Side-chain swaps in a minibinder against a phage tail assembly chaperone

The starting design was a helical minibinder of 75 residues, modelled with its second and third helices lying against the target. That target was a Comamonadaceae protein, or possibly one domain of it, annotated as phage tail assembly chaperone protein, E, or 41 or 14.

Target sequence: MTTEKTTATAAQTDQAATGRPTVPVPLQTPIVRNGQTINTLHLMRPRTGDLRGVLLLELAHMKVDAVAMVLPRIACPTIIKAEVEALDPADLMACAVEVAAFLAPKALLESLNA

Starting design: SAEEARRKLYRQLKQLHAEMRADAAADPEVAEETGDSIRFAGVFIGMLESGDYTEEQFRFAQRFLRTTVVIRAAA

Backbone model:
């Protein structure tokens, strides 16, 4: 719980419109390292360089190994592959879904919201 | 209504899960490519069956369904 109390919900995604879209992923199990506690990962929309060496089809199918290669490249704060592999399964699933969503055609994705 | 949305999501997840499993059963390459997403679908189905989930978790399940349907349609 933070003193800001605007809550780190999905309703806060618009706050990242400063030229780079991001999607918040609140972690059910925070990452703790070196006295730091990370409660939310903010995932940037991947650029072509972020996807280098990664099969897009595997990301679209939410393959854990592919997601683990990309997350360190797009997550804020920066995390390493070992931390991705140690994520709570529910948190990993949330990240995988958001990464795959970046690959989906926006218009088609929005048409299914209705 | 929230109850209608929950029943619709559950039905759609069950159908999607069954379709993915059938595709994987028919082709080992598909099975290898989609194994994690099939597992995720099962977790979300179990979540809905348990009734122990937050609004945020429900919304992630909806995003999973929509994203997966879009990706499969575009393939």
């Amino acid at each position: 719980m933070t003193t800001e109390k605007t809550t780190a919900t999905a309703a806060q995604t618009d706050q990242a419109a400063t030229g780079r879209p991001t999607v918040p992923v609140p972690l059910q199990t925070p990452i703790v390292r070196n006295g730091q506690t990370i409660n939310t990962l903010h995932l940037m929309r991947p650029r072509t360089g972020d996807l280098r060496g990664v099969l897009l089809l595997e990301l679209a199918h939410m393959k854990v190994d592919a997601v683990a290669m990309v997350l360190p490249r797009i997550a804020c704060p920066t995390i390493i592959k070992a931390e991705v592999e140690a994520l709570d399964p529910a948190d990993l699933m949330a990240c995988a879904v958001e990464v795959a969503a970046f690959l989906a055609p926006k218009a088609l994705l929005e048409s299914l919201n209705a | 209504s929230a109850e209608e949305a929950r029943r619709k999501l559950y039905r759609q997840l069950k159908q999607l899960h069954a379709e993915m499993r059938a595709d994987a059963a028919a082709d080992p390459e598909v099975a290898e490519e989609t194994g994690d997403s099939i597992r995720f679908a099962g977790v979300f189905i179990g979540m809905l069956e348990s009734g122990d989930y937050t609004e945020e978790q429900f919304r992630f399940a909806q995003r999973f369904l929509r994203t997966t349907v879009v990706i499969r349609a575009a393939a």

All structures and binding effects described here were computed, and none was measured in a laboratory.

At the centre of the interface, binder residues Phe40, Val43, Phe44 and Phe64 covered a hydrophobic patch formed by target Met62, Met93, Ala96 and Val97. Beside them, binder Asp36 hydrogen-bonded to the backbone of target Val64. Along the third helix, binder Arg63 made a salt bridge with target Glu98, and binder Thr67 rested on target Ala100 and Ala101. Each variant was built from and compared with the reference, the best design up to that point. All swaps were in the binder.

1. With histidine in place of Asp36, predicted affinity moved downward. The aspartate had nestled against target Lys63 and Val64, and the variant could not be placed reliably on the target. A small carboxylate probably suited the backbone hydrogen bond there better than an imidazole ring did. The starting design remained the reference.

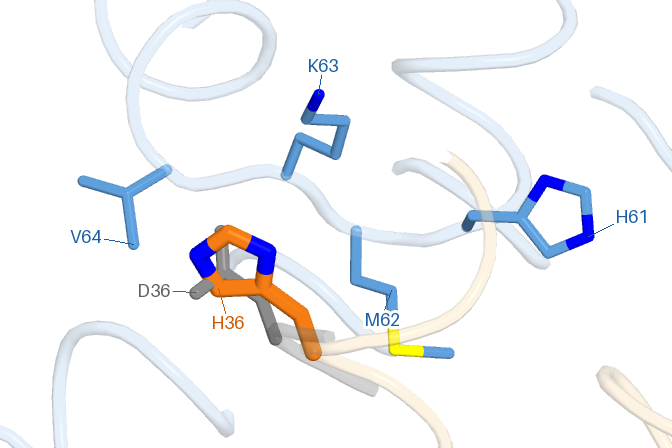
Histidine (new, orange) in place of Asp36 (old, gray), with target His61, Met62, Lys63 and Val64 (blue). Throughout, dashed lines are the polar contacts of just the one model drawn; the text follows the consensus of the predictions, so the two can differ.

2. Carrying phenylalanine in place of Asp36 and tyrosine in place of Ile71, the binder was impaired in predicted binding. Again no dependable binding arrangement emerged. Phenylalanine offered no side-chain hydrogen bond, and tyrosine may have crowded target Ala60 and Ala104, where isoleucine had sat. Neither swap was kept.

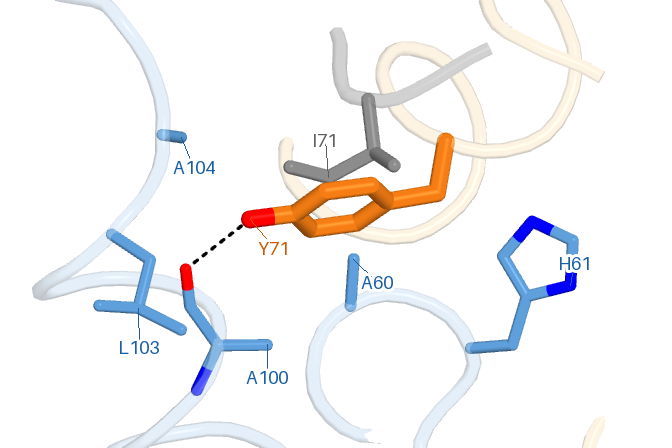
Tyrosine in place of Ile71, with target Ala60, His61 and Ala104.

3. With valine in place of Thr67, the target was predicted to be bound far better than by the reference. Both side chains lay on target Ala100 and Ala101, so exchanging a hydroxyl for a methyl plausibly suited that nonpolar surface. Binder Phe60 also traded its contact with target Glu98 for Met93 and Val97. This variant became the reference.

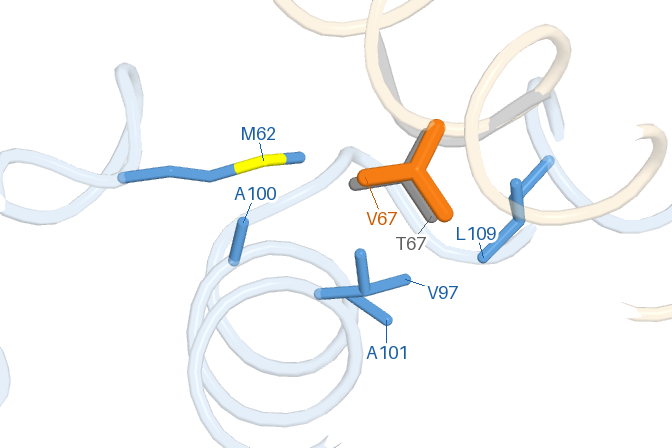
Valine in place of Thr67, with target Met62, Ala100 and Ala101.

4. Introducing leucine in place of Phe60 and serine in place of Ala75 greatly raised predicted binding. Leucine stayed on target Ala94 and Val97 but left Met93, while binder Arg63 gained contact with target Val97. Position 75 made no lasting contact before or after. A better fit for the smaller leucine is plausible, but neither swap was tested alone. Both were carried forward.

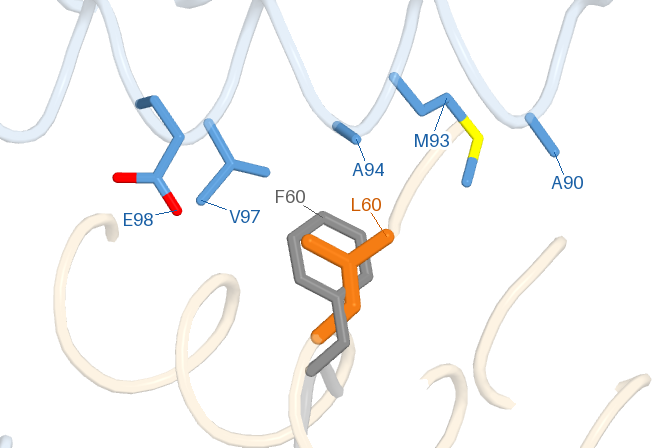
Leucine in place of Phe60, with target Met93, Ala94 and Val97.

5. Serine in place of Thr34 and tryptophan in place of Val70 yielded a binder predicted to be about equivalent to the reference. Serine gave up threonine's contact with target His61. Tryptophan reached target Leu103 but left Leu112, and binder Ile71 came off target Ala104. Gains and losses may have cancelled, and the reference stood.

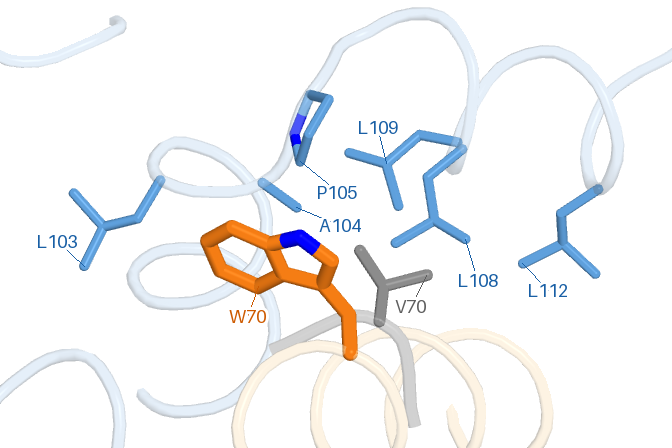
Tryptophan in place of Val70, with target Leu103, Ala104, Pro105 and Leu108.

6. With tyrosine in place of Asp36, valine in place of Phe44, serine in place of Glu56 and tyrosine in place of Phe64, computed affinity fell sharply. The hydrogen bond to target Val64 disappeared, binder position 44 lost target Met93, and binder Phe40 lost target Met62 and Ala96, although binder Tyr64 stayed on the patch. Disruption of both the polar anchor and the central packing probably contributed. The variant was dropped.

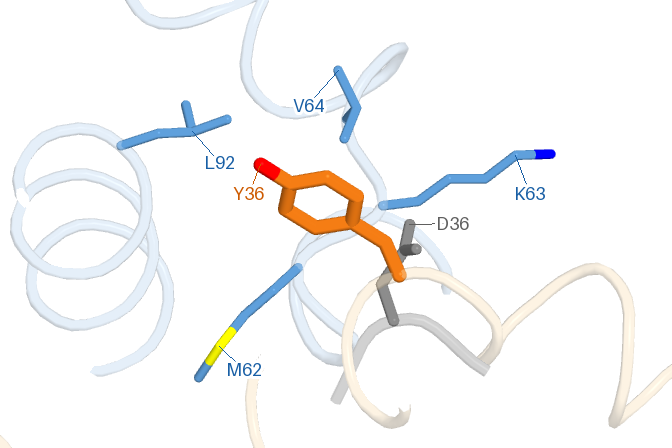
Tyrosine in place of Asp36, with target Met62, Lys63 and Val64.

7. Carrying leucine in place of Glu33, glutamine in place of Glu56, lysine in place of Arg63 and threonine in place of Val67, the binder was improved in predicted binding. Where glutamate had met only target Leu57, leucine also covered Glu58 and His61, perhaps relieving charge repulsion as well. Glutamine settled on target Pro26, and lysine kept the salt bridge while adding target Ala101. Binder Ile71 and Ser75 both engaged target His61. Threonine kept valine's contacts, and the other swaps may have outweighed any cost of restoring it. All four entered the new reference.

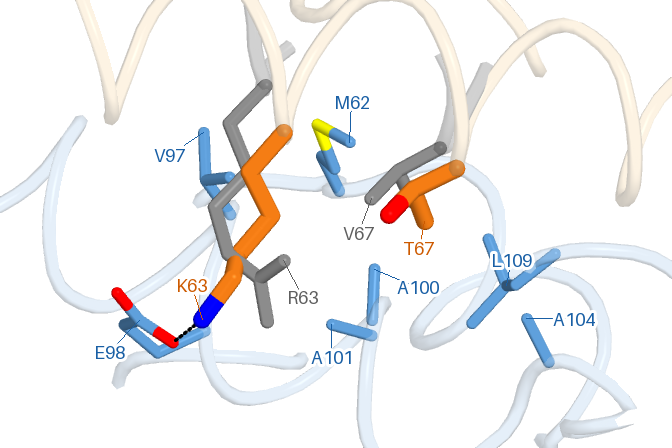
Threonine in place of Val67 and lysine in place of Arg63, with target Val97, Glu98, Ala100 and Ala101.

8. With aspartate in place of Glu32 and glycine in place of Arg66, the target was expected to be bound about as well as by the reference. Aspartate formed a salt bridge with target Lys63, whereas glycine lost the hydrogen bond to target Asn113 and only grazed Leu112. One end of the interface may have compensated for the other. Neither swap was kept.

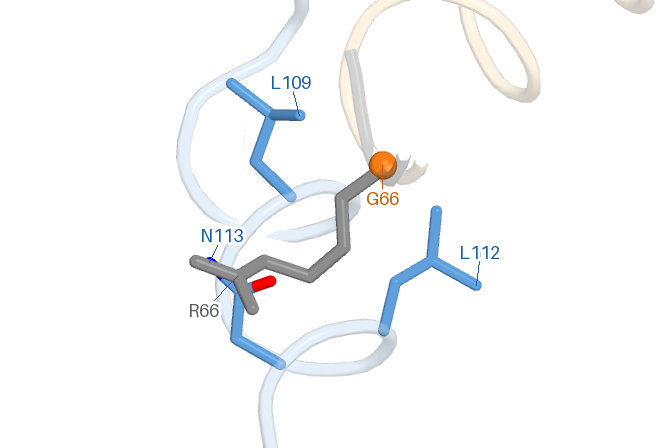
Glycine in place of Arg66, with target Leu109, Leu112 and Asn113.

9. Introducing glutamate in place of Leu33, tyrosine in place of Phe40, tryptophan in place of Arg66 and isoleucine in place of Thr67 lowered modelled binding. Glutamate surrendered leucine's packing, tyrosine lost target Ala96, and tryptophan lost the bond to target Asn113. Isoleucine kept threonine's neighbours. No single swap could be blamed, and the reference stood.

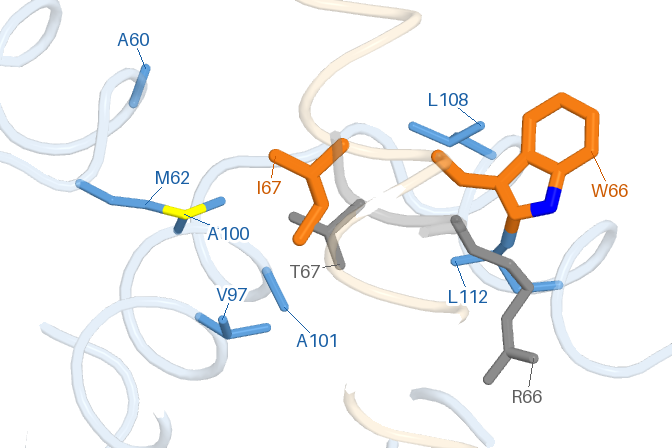
Isoleucine in place of Thr67 and tryptophan in place of Arg66, with target Met62, Ala100, Ala101 and Leu112.

10. Tyrosine in place of Gln56 and lysine in place of Leu60 yielded a binder computed to roughly match the reference. Tyrosine remained on target Pro26. Lysine still lay against target Ala94 and Val97, its hydrocarbon stem presumably standing in for leucine, and added a salt bridge to target Glu98. Binder Phe44 meanwhile lost target Val97. The swaps were not adopted.

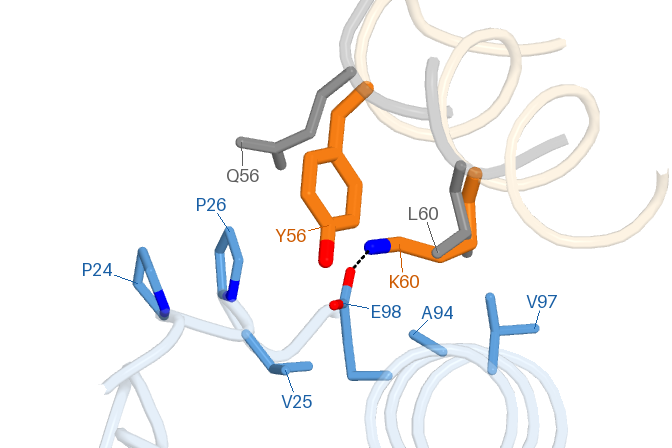
Lysine in place of Leu60 and tyrosine in place of Gln56, with target Pro26, Ala94, Val97 and Glu98.

11. With lysine in place of Leu33, valine in place of Phe40, methionine in place of Gln57 and leucine in place of binder Lys63, predicted affinity dropped steeply. The variant's position on the target was too uncertain for new contacts to be read. Removing a central aromatic ring and the charged partner of target Glu98 may both have hurt. The reference was retained.

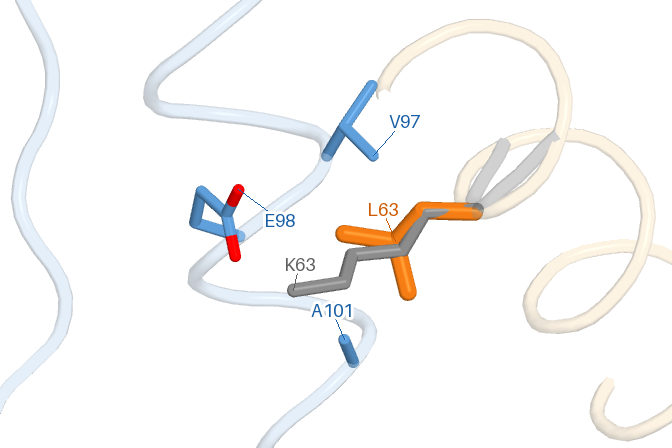
Leucine in place of binder Lys63, overlaid on the reference's pose, with target Val97, Glu98 and Ala101.

12. Carrying threonine in place of Ile71, the binder was essentially unchanged in predicted binding. Threonine lost target Ala104 but stayed against Ala60 and His61, and it hydrogen-bonded to the backbone of target Ala60. That bond apparently made up for the smaller nonpolar surface. The reference kept isoleucine.

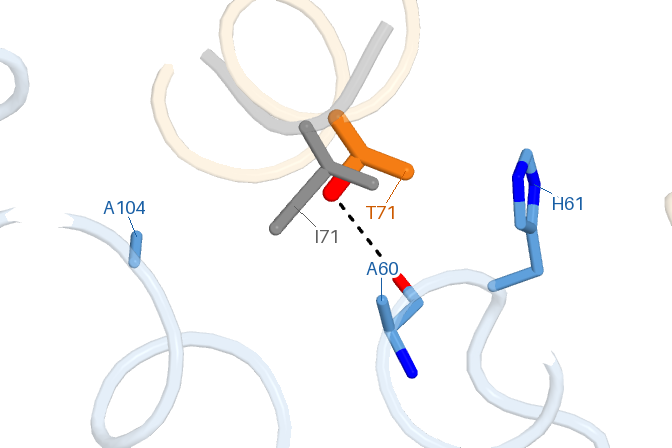
Threonine in place of Ile71, with target Ala60, His61 and Ala104.

13. With threonine in place of Ser75, the target was predicted to be bound about as well as by the reference. The hydrogen bond to target His61 survived, and the larger side chain reached target Leu57. Such packing at the very end of the chain may have been worth little. Serine stayed.

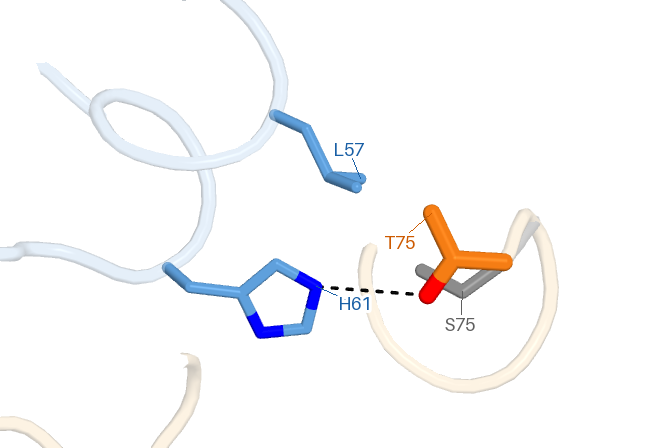
Threonine in place of Ser75, with target Leu57 and His61.

14. Introducing leucine in place of Asp36, valine in place of Phe40, alanine in place of Val43 and arginine in place of Gln56 greatly lowered computed binding. Leucine touched target Met62 but made no bond to Val64. Valine lost target Ala96 and alanine lost target Met93, while arginine stayed on target Pro26. The missing anchor and thinner hydrophobic cover were likely causes, and the variant was dropped.

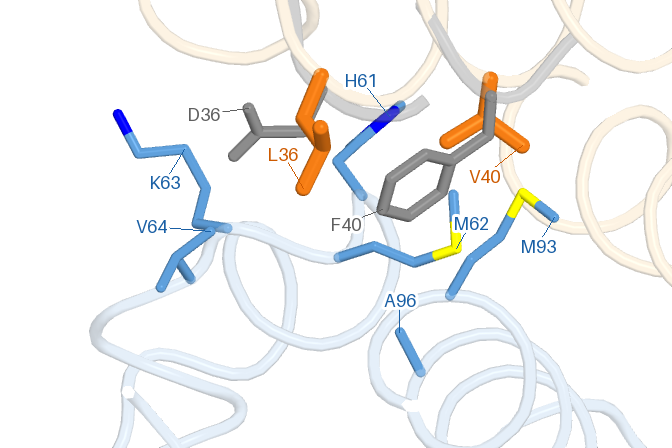
Valine in place of Phe40 and leucine in place of Asp36, with target Met62, Val64, Met93 and Ala96.

15. Glutamine in place of Lys8, proline in place of Asp36, isoleucine in place of Phe44 and glutamine in place of Leu60 yielded a binder predicted to be far looser. Proline lost the bond to target Val64 and may have strained the second helix. Binder positions 44 and 60 both lost target Val97, while position 8 stayed clear of the interface. None was kept.

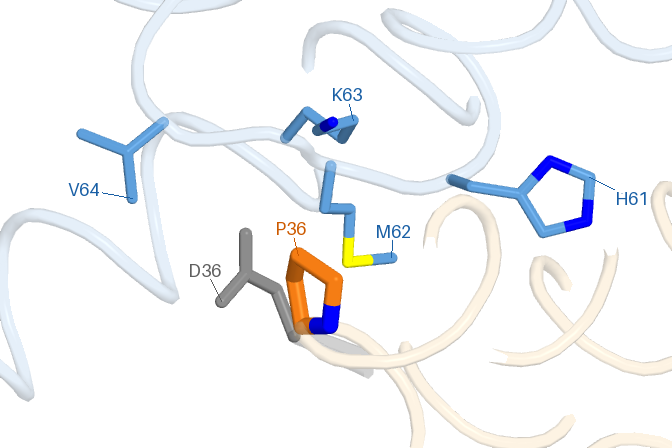
Proline in place of Asp36, with target Met62, Lys63 and Val64.

16. With arginine in place of Lys8, valine in place of Leu33, glutamate in place of Ser37 and alanine in place of Val70, modelled affinity hardly moved. Valine still met target Leu57 and His61, and glutamate hydrogen-bonded to that histidine as binder Ser75 let go. Alanine lost target Ala104 and Leu108, suggesting that this edge tolerated a smaller side chain. The reference stood.

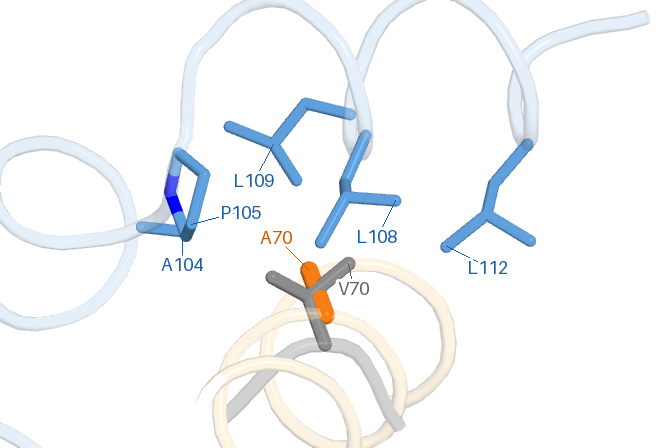
Alanine in place of Val70, with target Ala104, Leu108 and Leu109.

The best design overall was variant 7, which had a confidently modelled interface and was predicted to bind far better than the start. It differed from the start by Leu33, Gln56, Leu60, Lys63 and Ser75.

Final design: SAEEARRKLYRQLKQLHAEMRADAAADPEVAELTGDSIRFAGVFIGMLESGDYTEQQFRLAQKFLRTTVVIRAAS

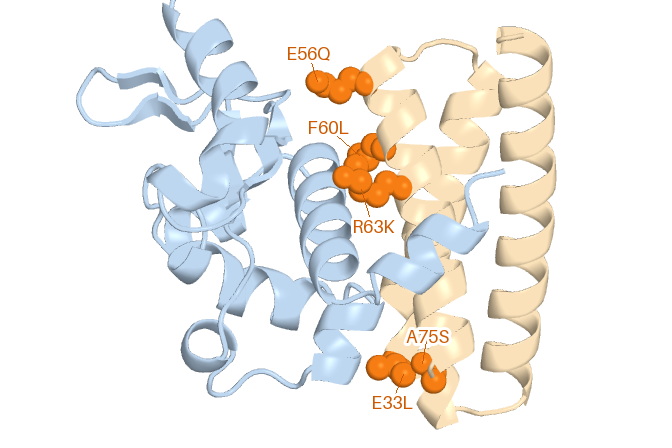
The final complex, with the target pale blue, the binder pale orange and side chains that differ from the start as orange spheres.

The predictions favored a hydrophobic centre flanked by polar anchors. Binder Phe40, Val43, Phe44, Leu60 and Phe64 covered the patch around target Met62, Met93 and Val97. Binder Asp36 bonded to the target backbone, and a positive side chain at binder position 63 paired with target Glu98. At binder position 67, a small branched residue suited the target's alanines, with valine ahead of threonine in the only isolated comparison. An aliphatic residue at binder position 33 also appeared helpful, though it was never tested alone, while binder positions 70, 71 and 75 accepted alternatives.

The predictions argued most consistently against replacing binder Asp36, since every variant without it fared worse. They also disfavored shrinking binder Phe40 or Phe44, or removing the charge at binder position 63, although those changes only ever came alongside other swaps.